# Tuning a minibinder against a Blastocystis armadillo repeat protein

The target is the armadillo repeat-containing domain-containing protein of Blastocystis hominis.

Target sequence: MFATESYVQSRKGGRGTSRFDYLQQLITEYQDTSKQEARRQIIANLANFAYDPYNYAIMSELNILDLFLDGLEEEDELIVEFAIGGICNCICYPAFSELVVSEKANLKNMIRLLSSTNENTLISAMATLYYLMDYPQGLTILSKASVQTAMPR

Starting binder: MVEFEDLTPLGQAIATFLGFYIRLREDGSPSREFTPEEKAQLRAAFEVYHDKGLDDFIPPELRERIR

Predicted starting complex, target first:
Amino acid sequence: MFATESYVQSRKGGRGTSRFDYLQQLITEYQDTSKQEARRQIIANLANFAYDPYNYAIMSELNILDLFLDGLEEEDELIVEFAIGGICNCICYPAFSELVVSEKANLKNMIRLLSSTNENTLISAMATLYYLMDYPQGLTILSKASVQTAMPR
Amino acid sequence: MVEFEDLTPLGQAIATFLGFYIRLREDGSPSREFTPEEKAQLRAAFEVYHDKGLDDFIPPELRERIR
Repeated sequence: MFATESYVQSRKGGRGTSRFDYLQQLITEYQDTSKQEARRQIIANLANFAYDPYNYAIMSELNILDLFLDGLEEEDELIVEFAIGGICNCICYPAFSELVVSEKANLKNMIRLLSSTNENTLISAMATLYYLMDYPQGLTILSKASVQTAMPR
Repeated sequence: MVEFEDLTPLGQAIATFLGFYIRLREDGSPSREFTPEEKAQLRAAFEVYHDKGLDDFIPPELRERIR
């Protein structure tokens, strides 16, 4: 999906809110709300923004990838699904790939998702892991974890 | 820790492809012929992906080895 100039202007919320400010408000509400359904809706919305490469620089400035990575550790099955979906949507951005492979815990959390019964979670984890296998650090971590955890006998 | 046998069919197919793909990428026996048992595992994984419309995610290197 392309963000046109007209679309960008309407995304200022019709009240002058910029896309940067809008996404920051979503992040703040996600962190502050006690309503779990609101958290699910917000992270799903953030994951949808990750489809559009136009948003990658803003997402990088706002550390949205860290929000998704933290979401992988949640107990809420929908939060996890939307988090890995968001990562999958933007993993092709080199700054994000580099961030993910810089910490082995990120890849281990994604491998753990292979035990999920949620098919959307599995597909997003698969696509993300396949993409990351082309990085030297990613392949090394995946080789050790896959042999010990989920490899066929 | 979850054993391979406890995964869903889709989870098992994903893990199977990851394992074989990692072996192909590592400095092992990248040119050796897969055994009949290994080919059967890969074919079962292909069938799961096919049934779910995921053929585009099959690593090309593994697709060639199963022919």

All structures and effects described here are computed predictions, and none has been confirmed by experiment.

## E3->R

Problem: Binder loop residue E3 has no stable contact with the target. What does arginine do there?

Solution: The variant comes out far behind its parent, the starting binder, in the prediction. R3 finds no partner either, while binder R25 loses target D134 and L139, and binder L10 loses target E119. No local contact explains these distant losses.

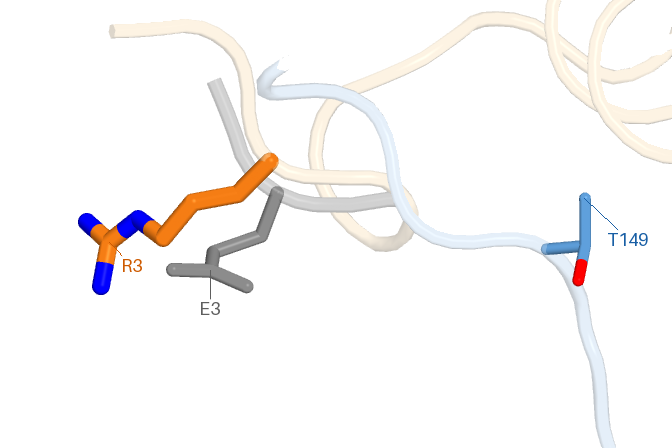
E3->R near target T149, with the old side chain gray, the new one orange and target residues blue. Dashes in these pictures mark polar contacts in a single prediction; the description keeps to bonds found in a majority of the models.

## Y49->I

Problem: Y49, in the binder's helix 2, rests against target M126. Can isoleucine stand in?

Solution: Predicted binding is about the same, and the parent stays. I49 loses the contact, but binder F17 and L54 now reach M126, which may compensate.

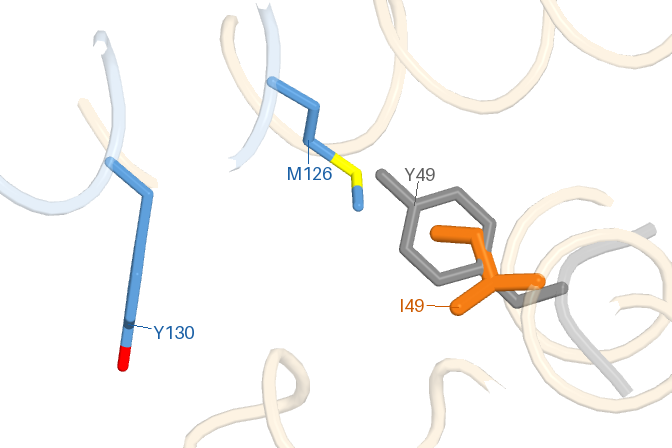
Y49->I beside target M126 and Y130.

## I14->G + L54->R

Problem: I14, in helix 1, meets target L114, L122 and M126, and loop residue L54 meets target I123. What follows from glycine and arginine?

Solution: The pair is predicted to diminish binding. R54 keeps I123 and hydrogen-bonds to target N120, but G14 only grazes M126. Lost hydrophobic packing is a likely cause, though the two effects cannot be separated.

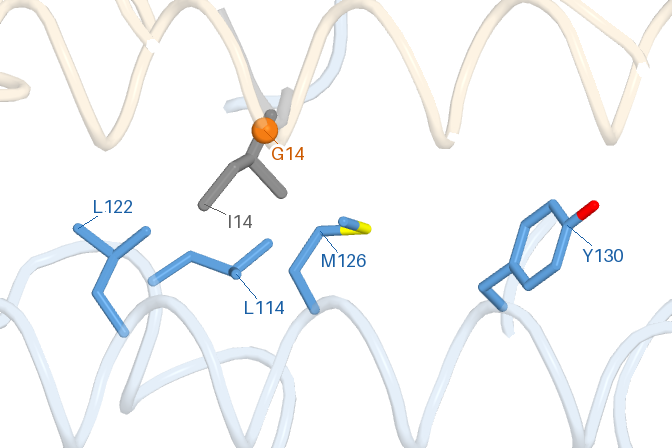
I14->G with target L114, L122, M126 and Y130.

## L10->R

Problem: L10, in helix 1, lies against target E119 and L122. Does arginine suit a spot beside a glutamate?

Solution: The predicted effect is strongly negative, and the binder can no longer be placed reliably. The site probably needs a compact nonpolar side chain despite the nearby charge.

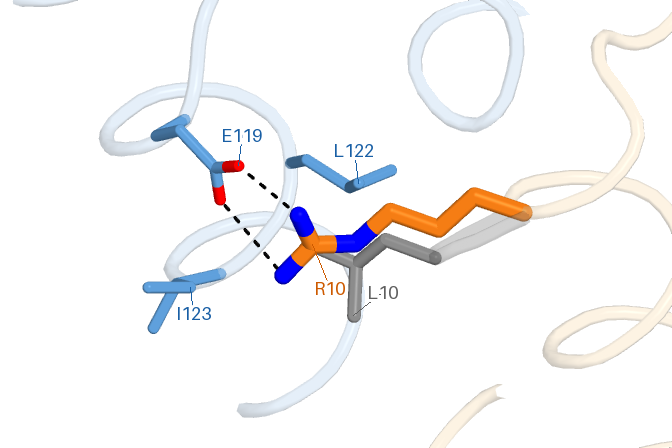
L10->R with target E119, L122 and I123.

## E3->S

Problem: What if the binder's E3, which has no steady target partner, becomes serine?

Solution: The prediction hardly moves, so E3 stays. S3 also has no partner, and binder I14 loses target L114. The earlier penalty here therefore seems to come from adding arginine more than from removing glutamate.

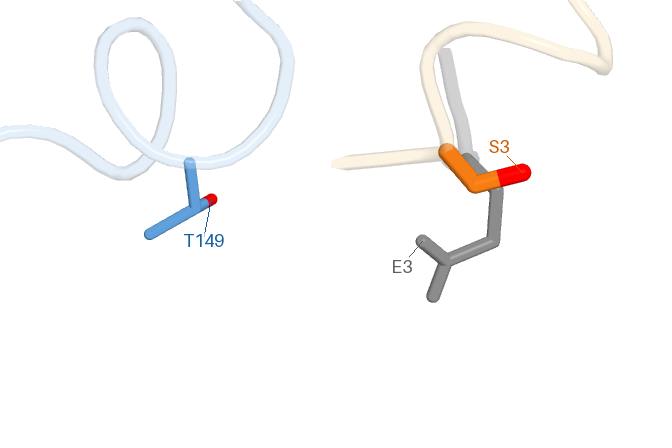
E3->S near target T149.

## G19->Y + E26->V

Problem: In helix 1, G19 brushes target M151 and E26 hydrogen-bonds to target S143. How do tyrosine and valine fare?

Solution: This variant comes out ahead in the prediction and becomes the parent. V26 trades the hydrogen bond for contact with target L139, while Y19 has no consistent partner. Either the nonpolar contact or a helix steadied by replacing glycine could be responsible.

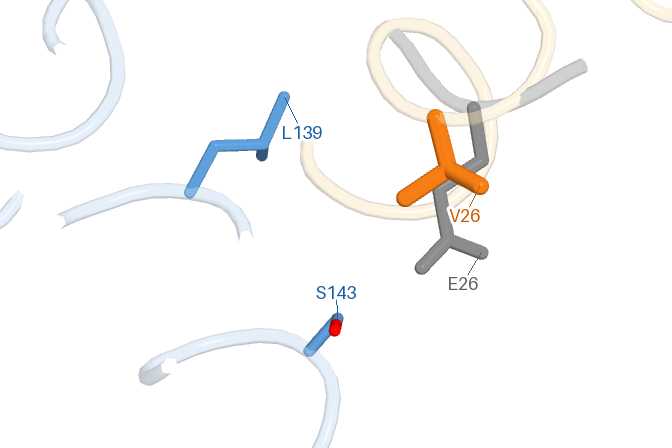
E26->V with target L139 and S143.

## A15->Y + I22->Y + R25->Q

Problem: Along helix 1, A15 grazes target L114, I22 meets target M133, L139, L142 and S143, and R25 forms a salt bridge with target D134. What do two tyrosines and a glutamine bring?

Solution: The variant is expected to be a much weaker binder. Y15 reaches target V147, A150 and M151, but Y22 loses M133 and Q25 loses the salt bridge. Those losses, or crowding by the rings, may outweigh the gains.

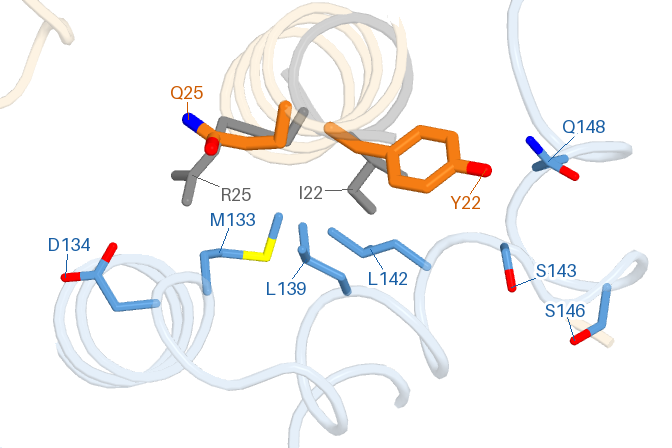
I22->Y + R25->Q with target M133, D134, L139, L142 and S143.

## I14->P + Q41->P

Problem: I14 sits against target L114, L122 and M126, while Q41, in helix 2, has no regular target contact. What happens with proline at both?

Solution: The variant falls far behind in the prediction, with no dependable bound arrangement. Proline lacks the backbone hydrogen-bond donor that helices use, so either helix may be disrupted.

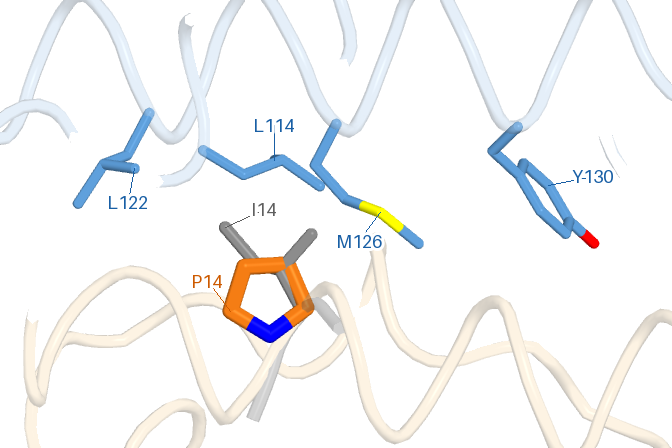
I14->P with target L114, L122, M126 and Y130.

## I14->P + F17->D + Y21->I

Problem: In helix 1, I14 covers target L114, L122 and M126, F17 skims target Y130, and Y21 meets target M133. How do proline, aspartate and isoleucine compare?

Solution: They are predicted to diminish binding sharply, and the binder's placement is again uncertain. The shared P14 is a natural suspect, but it never appears alone.

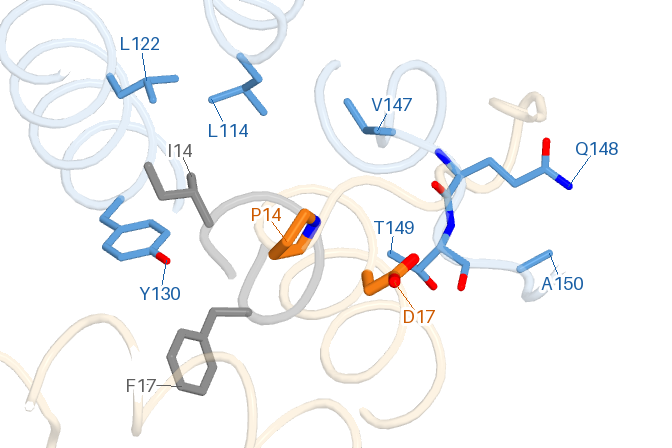
I14->P + F17->D, overlaid on the parent's pose, near target L114, L122 and Y130.

## M1->D

Problem: The binder's first residue, M1, makes no lasting target contact. Does aspartate change anything?

Solution: The mutation is predicted to boost binding and is carried forward. D1 has no stable partner, but binder V2 gains target R112 and A150, and binder F4 also engages A150. The acid may help position this loop near R112.

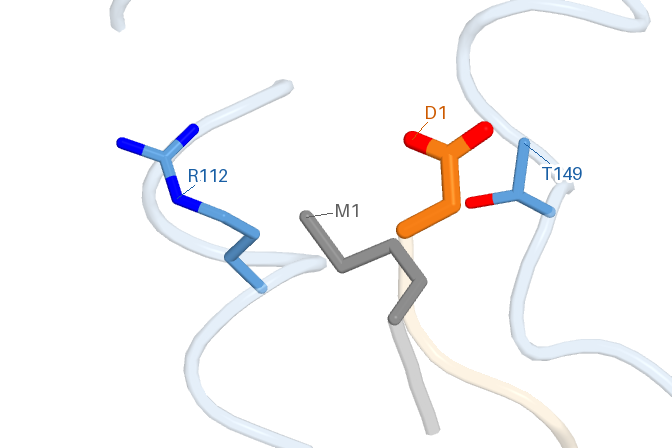
M1->D near target R112 and T149.

## F17->V + R32->Y + L62->V

Problem: F17 lightly touches target Y130, while the binder's R32, in a loop, and L62, in helix 3, lack steady target contacts. What do valine, tyrosine and valine do?

Solution: The predicted effect is positive, making this the new parent. The mutated residues gain no contacts, but binder Y21 reaches Y130, and binder R25 leans on target M133 and hydrogen-bonds to its backbone. Some contacts go, including binder E5's salt bridge with target R153. A smaller residue 17 may let helix 1 settle differently, though no single mutation can be credited.

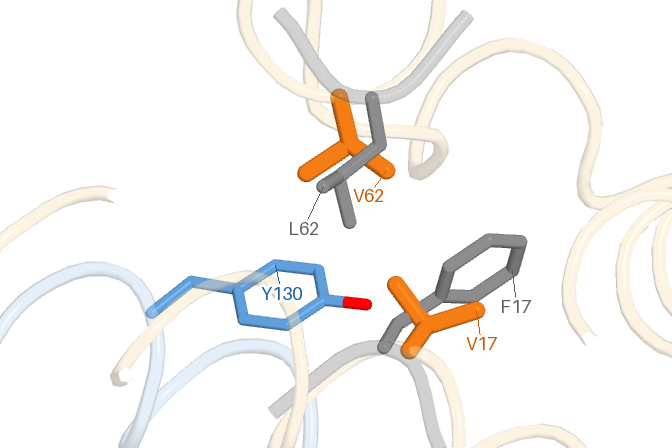
F17->V + L62->V with target Y130.

## I22->N

Problem: I22 nestles among target M133, L142 and S143. Can polar asparagine serve here?

Solution: A weaker binder is expected. N22 keeps M133 and L142 and hydrogen-bonds to S143 and the backbone of target L139. Those bonds probably fail to repay the cost of taking an amide out of water.

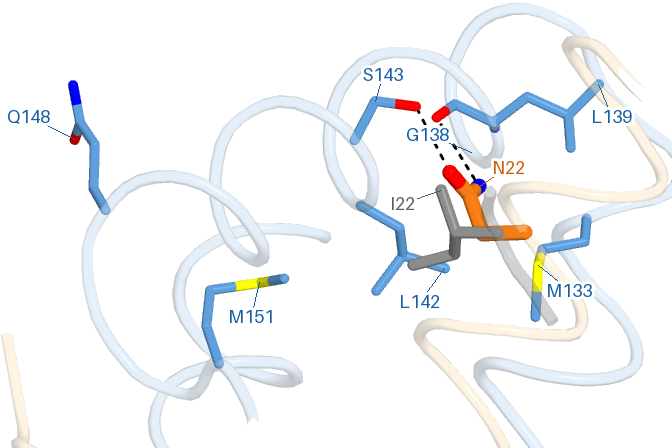
I22->N with target M133, L139, L142 and S143.

## V26->T

Problem: V26 touches target L139. What does swapping a methyl group for a hydroxyl do?

Solution: The predicted effect is neutral, and V26 stays. T26 keeps the contact, suggesting that a similar branched shape suffices.

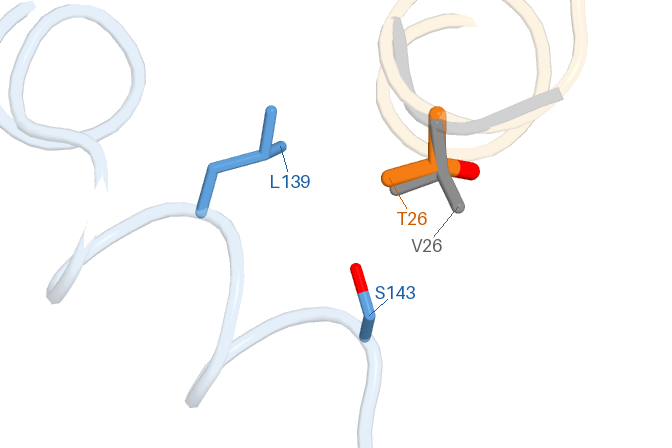
V26->T with target L139 and S143.

## L18->K

Problem: L18, in helix 1, contacts target L129, Y130 and M151. How does lysine fare?

Solution: It comes out far behind in the prediction. K18 gives up those partners for target M133, which binder R25 in turn loses. A charge is probably costly on this hydrophobic surface.

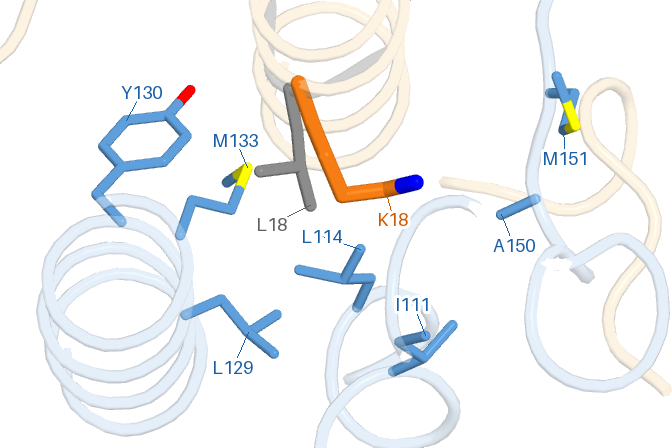
L18->K with target L129, Y130, M133 and M151.

## F4->Y + Y21->F + F57->A

Problem: Loop residue F4 lies on target A150, M151 and P152, Y21 on target Y130 and M133, and loop residue F57 on target I123 and M126. What comes of two aromatic swaps and an alanine?

Solution: The variant is level with the parent in the prediction and is not kept. Y4 and F21 retain their partners, so the rings seem to matter more than the hydroxyls. A57 loses I123, perhaps offset by binder I14 and V17 engaging Y130.

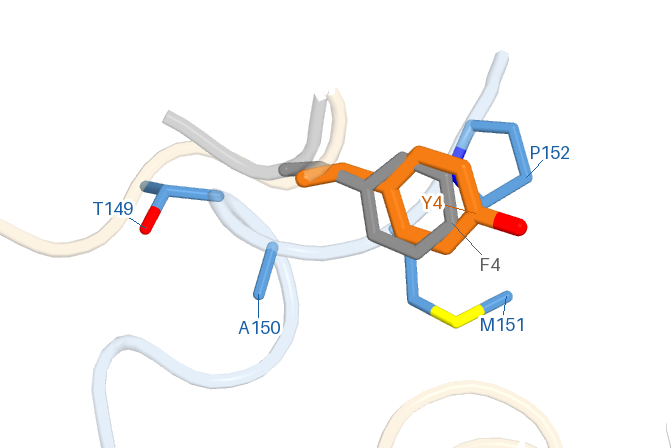
F4->Y with target A150, M151 and P152.

## I14->M + Y49->F

Problem: I14 contacts target L114, L122 and M126, while Y49 touches M126 and hydrogen-bonds to target Y130. What do methionine and phenylalanine change?

Solution: Predicted binding holds steady, and the parent remains. M14 exchanges L114 for target I123, apparently preserving the hydrophobic fit. F49 loses its hydrogen bond and M126, but the backbone of binder F57 now bonds to Y130.

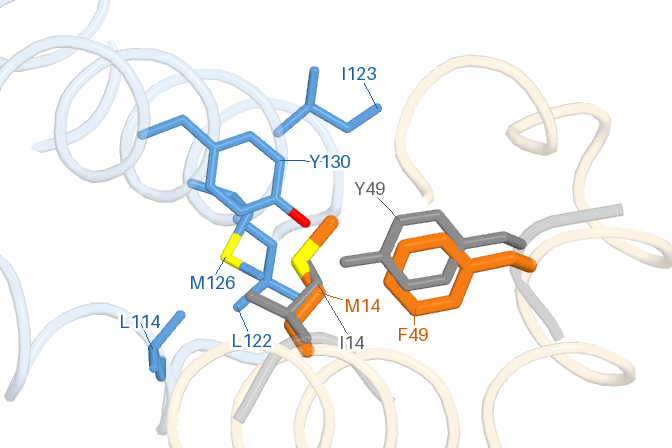
I14->M + Y49->F with target L114, L122, I123, M126 and Y130.

## L7->R + F57->L

Problem: In the binder's loops, L7 meets target S115 and A150, and F57 meets target I123 and M126. How do arginine and leucine perform?

Solution: The predicted effect is negative. R7 trades A150 for target L114, L57 loses I123, and binder L18 and Y19 lose target M151. Since alanine at 57 is tolerated in another combination, arginine is the likelier cause.

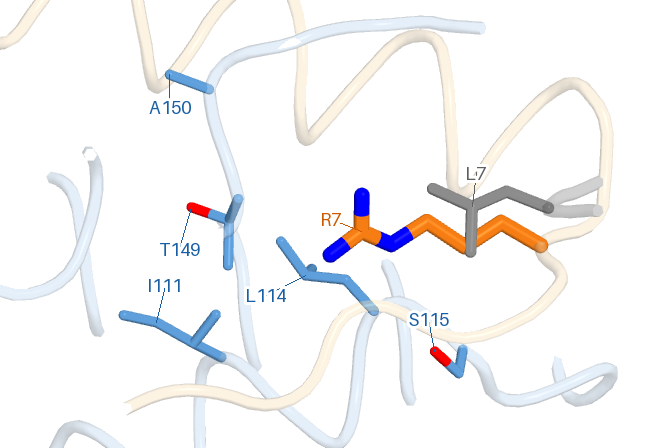
L7->R with target L114, S115 and A150.

## F4->I + V17->Y + V26->Q

Problem: F4 covers target A150, M151 and P152, V17 grazes target Y130, and V26 meets target L139. What results from isoleucine, tyrosine and glutamine?

Solution: The trio is predicted to diminish binding greatly. Y17 presses against Y130 and Q26 hydrogen-bonds to target S143, but I4 and binder L18 lose M151. Removing the ring at 4 or restoring bulk at 17 may unsettle the fit.

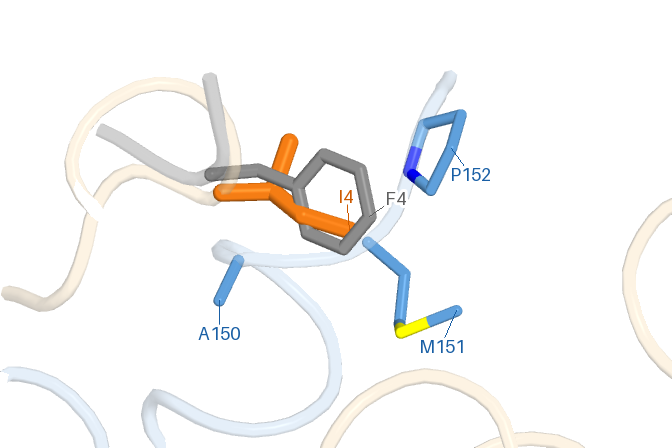
F4->I with target A150, M151 and P152.

## V2->I + E47->A + Y49->F

Problem: Loop residue V2 touches target S115, E47 in helix 2 has no steady partner, and Y49 engages target M126 and Y130. What do isoleucine, alanine and phenylalanine do?

Solution: Expected binding is essentially unchanged, so the parent stays. I2 adds target R112 and A150, including a backbone hydrogen bond to A150, and binder F57's backbone takes over the bond to Y130. More contacts need not mean stronger predicted binding.

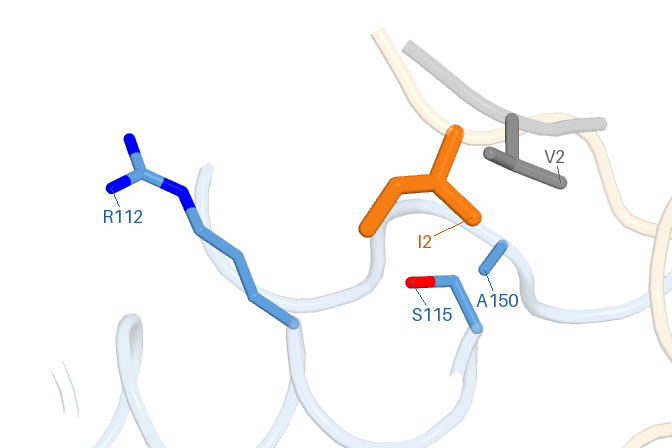
V2->I with target R112, S115 and A150.

## The resulting design

The best design carries M1->D + F17->V + G19->Y + E26->V + R32->Y + L62->V. It comes out far ahead of the start in the prediction, with a confidently modelled interface.

Final binder: DVEFEDLTPLGQAIATVLYFYIRLRVDGSPSYEFTPEEKAQLRAAFEVYHDKGLDDFIPPEVRERIR

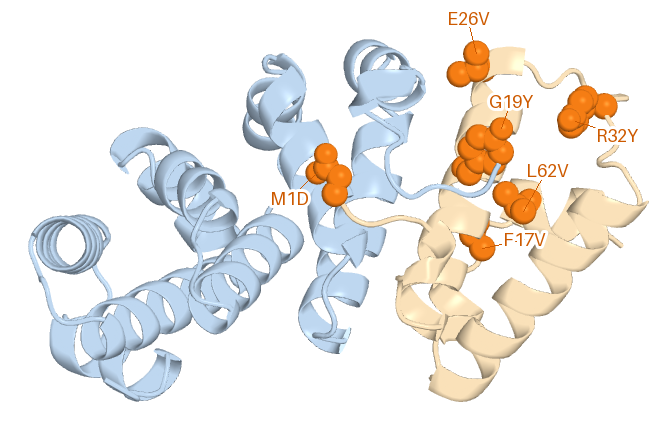
The final complex, with the target pale blue, the binder pale orange and side chains that differ from the start as orange spheres.

## What this target wants

The predictions favor a hydrophobic face on binder helix 1. L10 and I14 cover the area around target L122, L18 meets target L129, Y130 and M151, and I22 meets target M133 and L142. Beside them, they favor an aromatic residue at 21 and arginine at 25, facing target D134. Valine at 17, tyrosine at 19, which ends up against target M151 and P152, and a small branched residue at 26 also fit, although their gains come only in combinations.

Elsewhere in the binder, the predictions favor aspartate at 1 and are consistent with a ring at 4 and leucine at 7. Positions 49 and 57 appear more forgiving. They disfavor positive charge at 3, 10 and 18, asparagine at 22, and probably glycine or proline at 14. On this surface, new hydrogen bonds seem a poor exchange for well-fitted nonpolar side chains.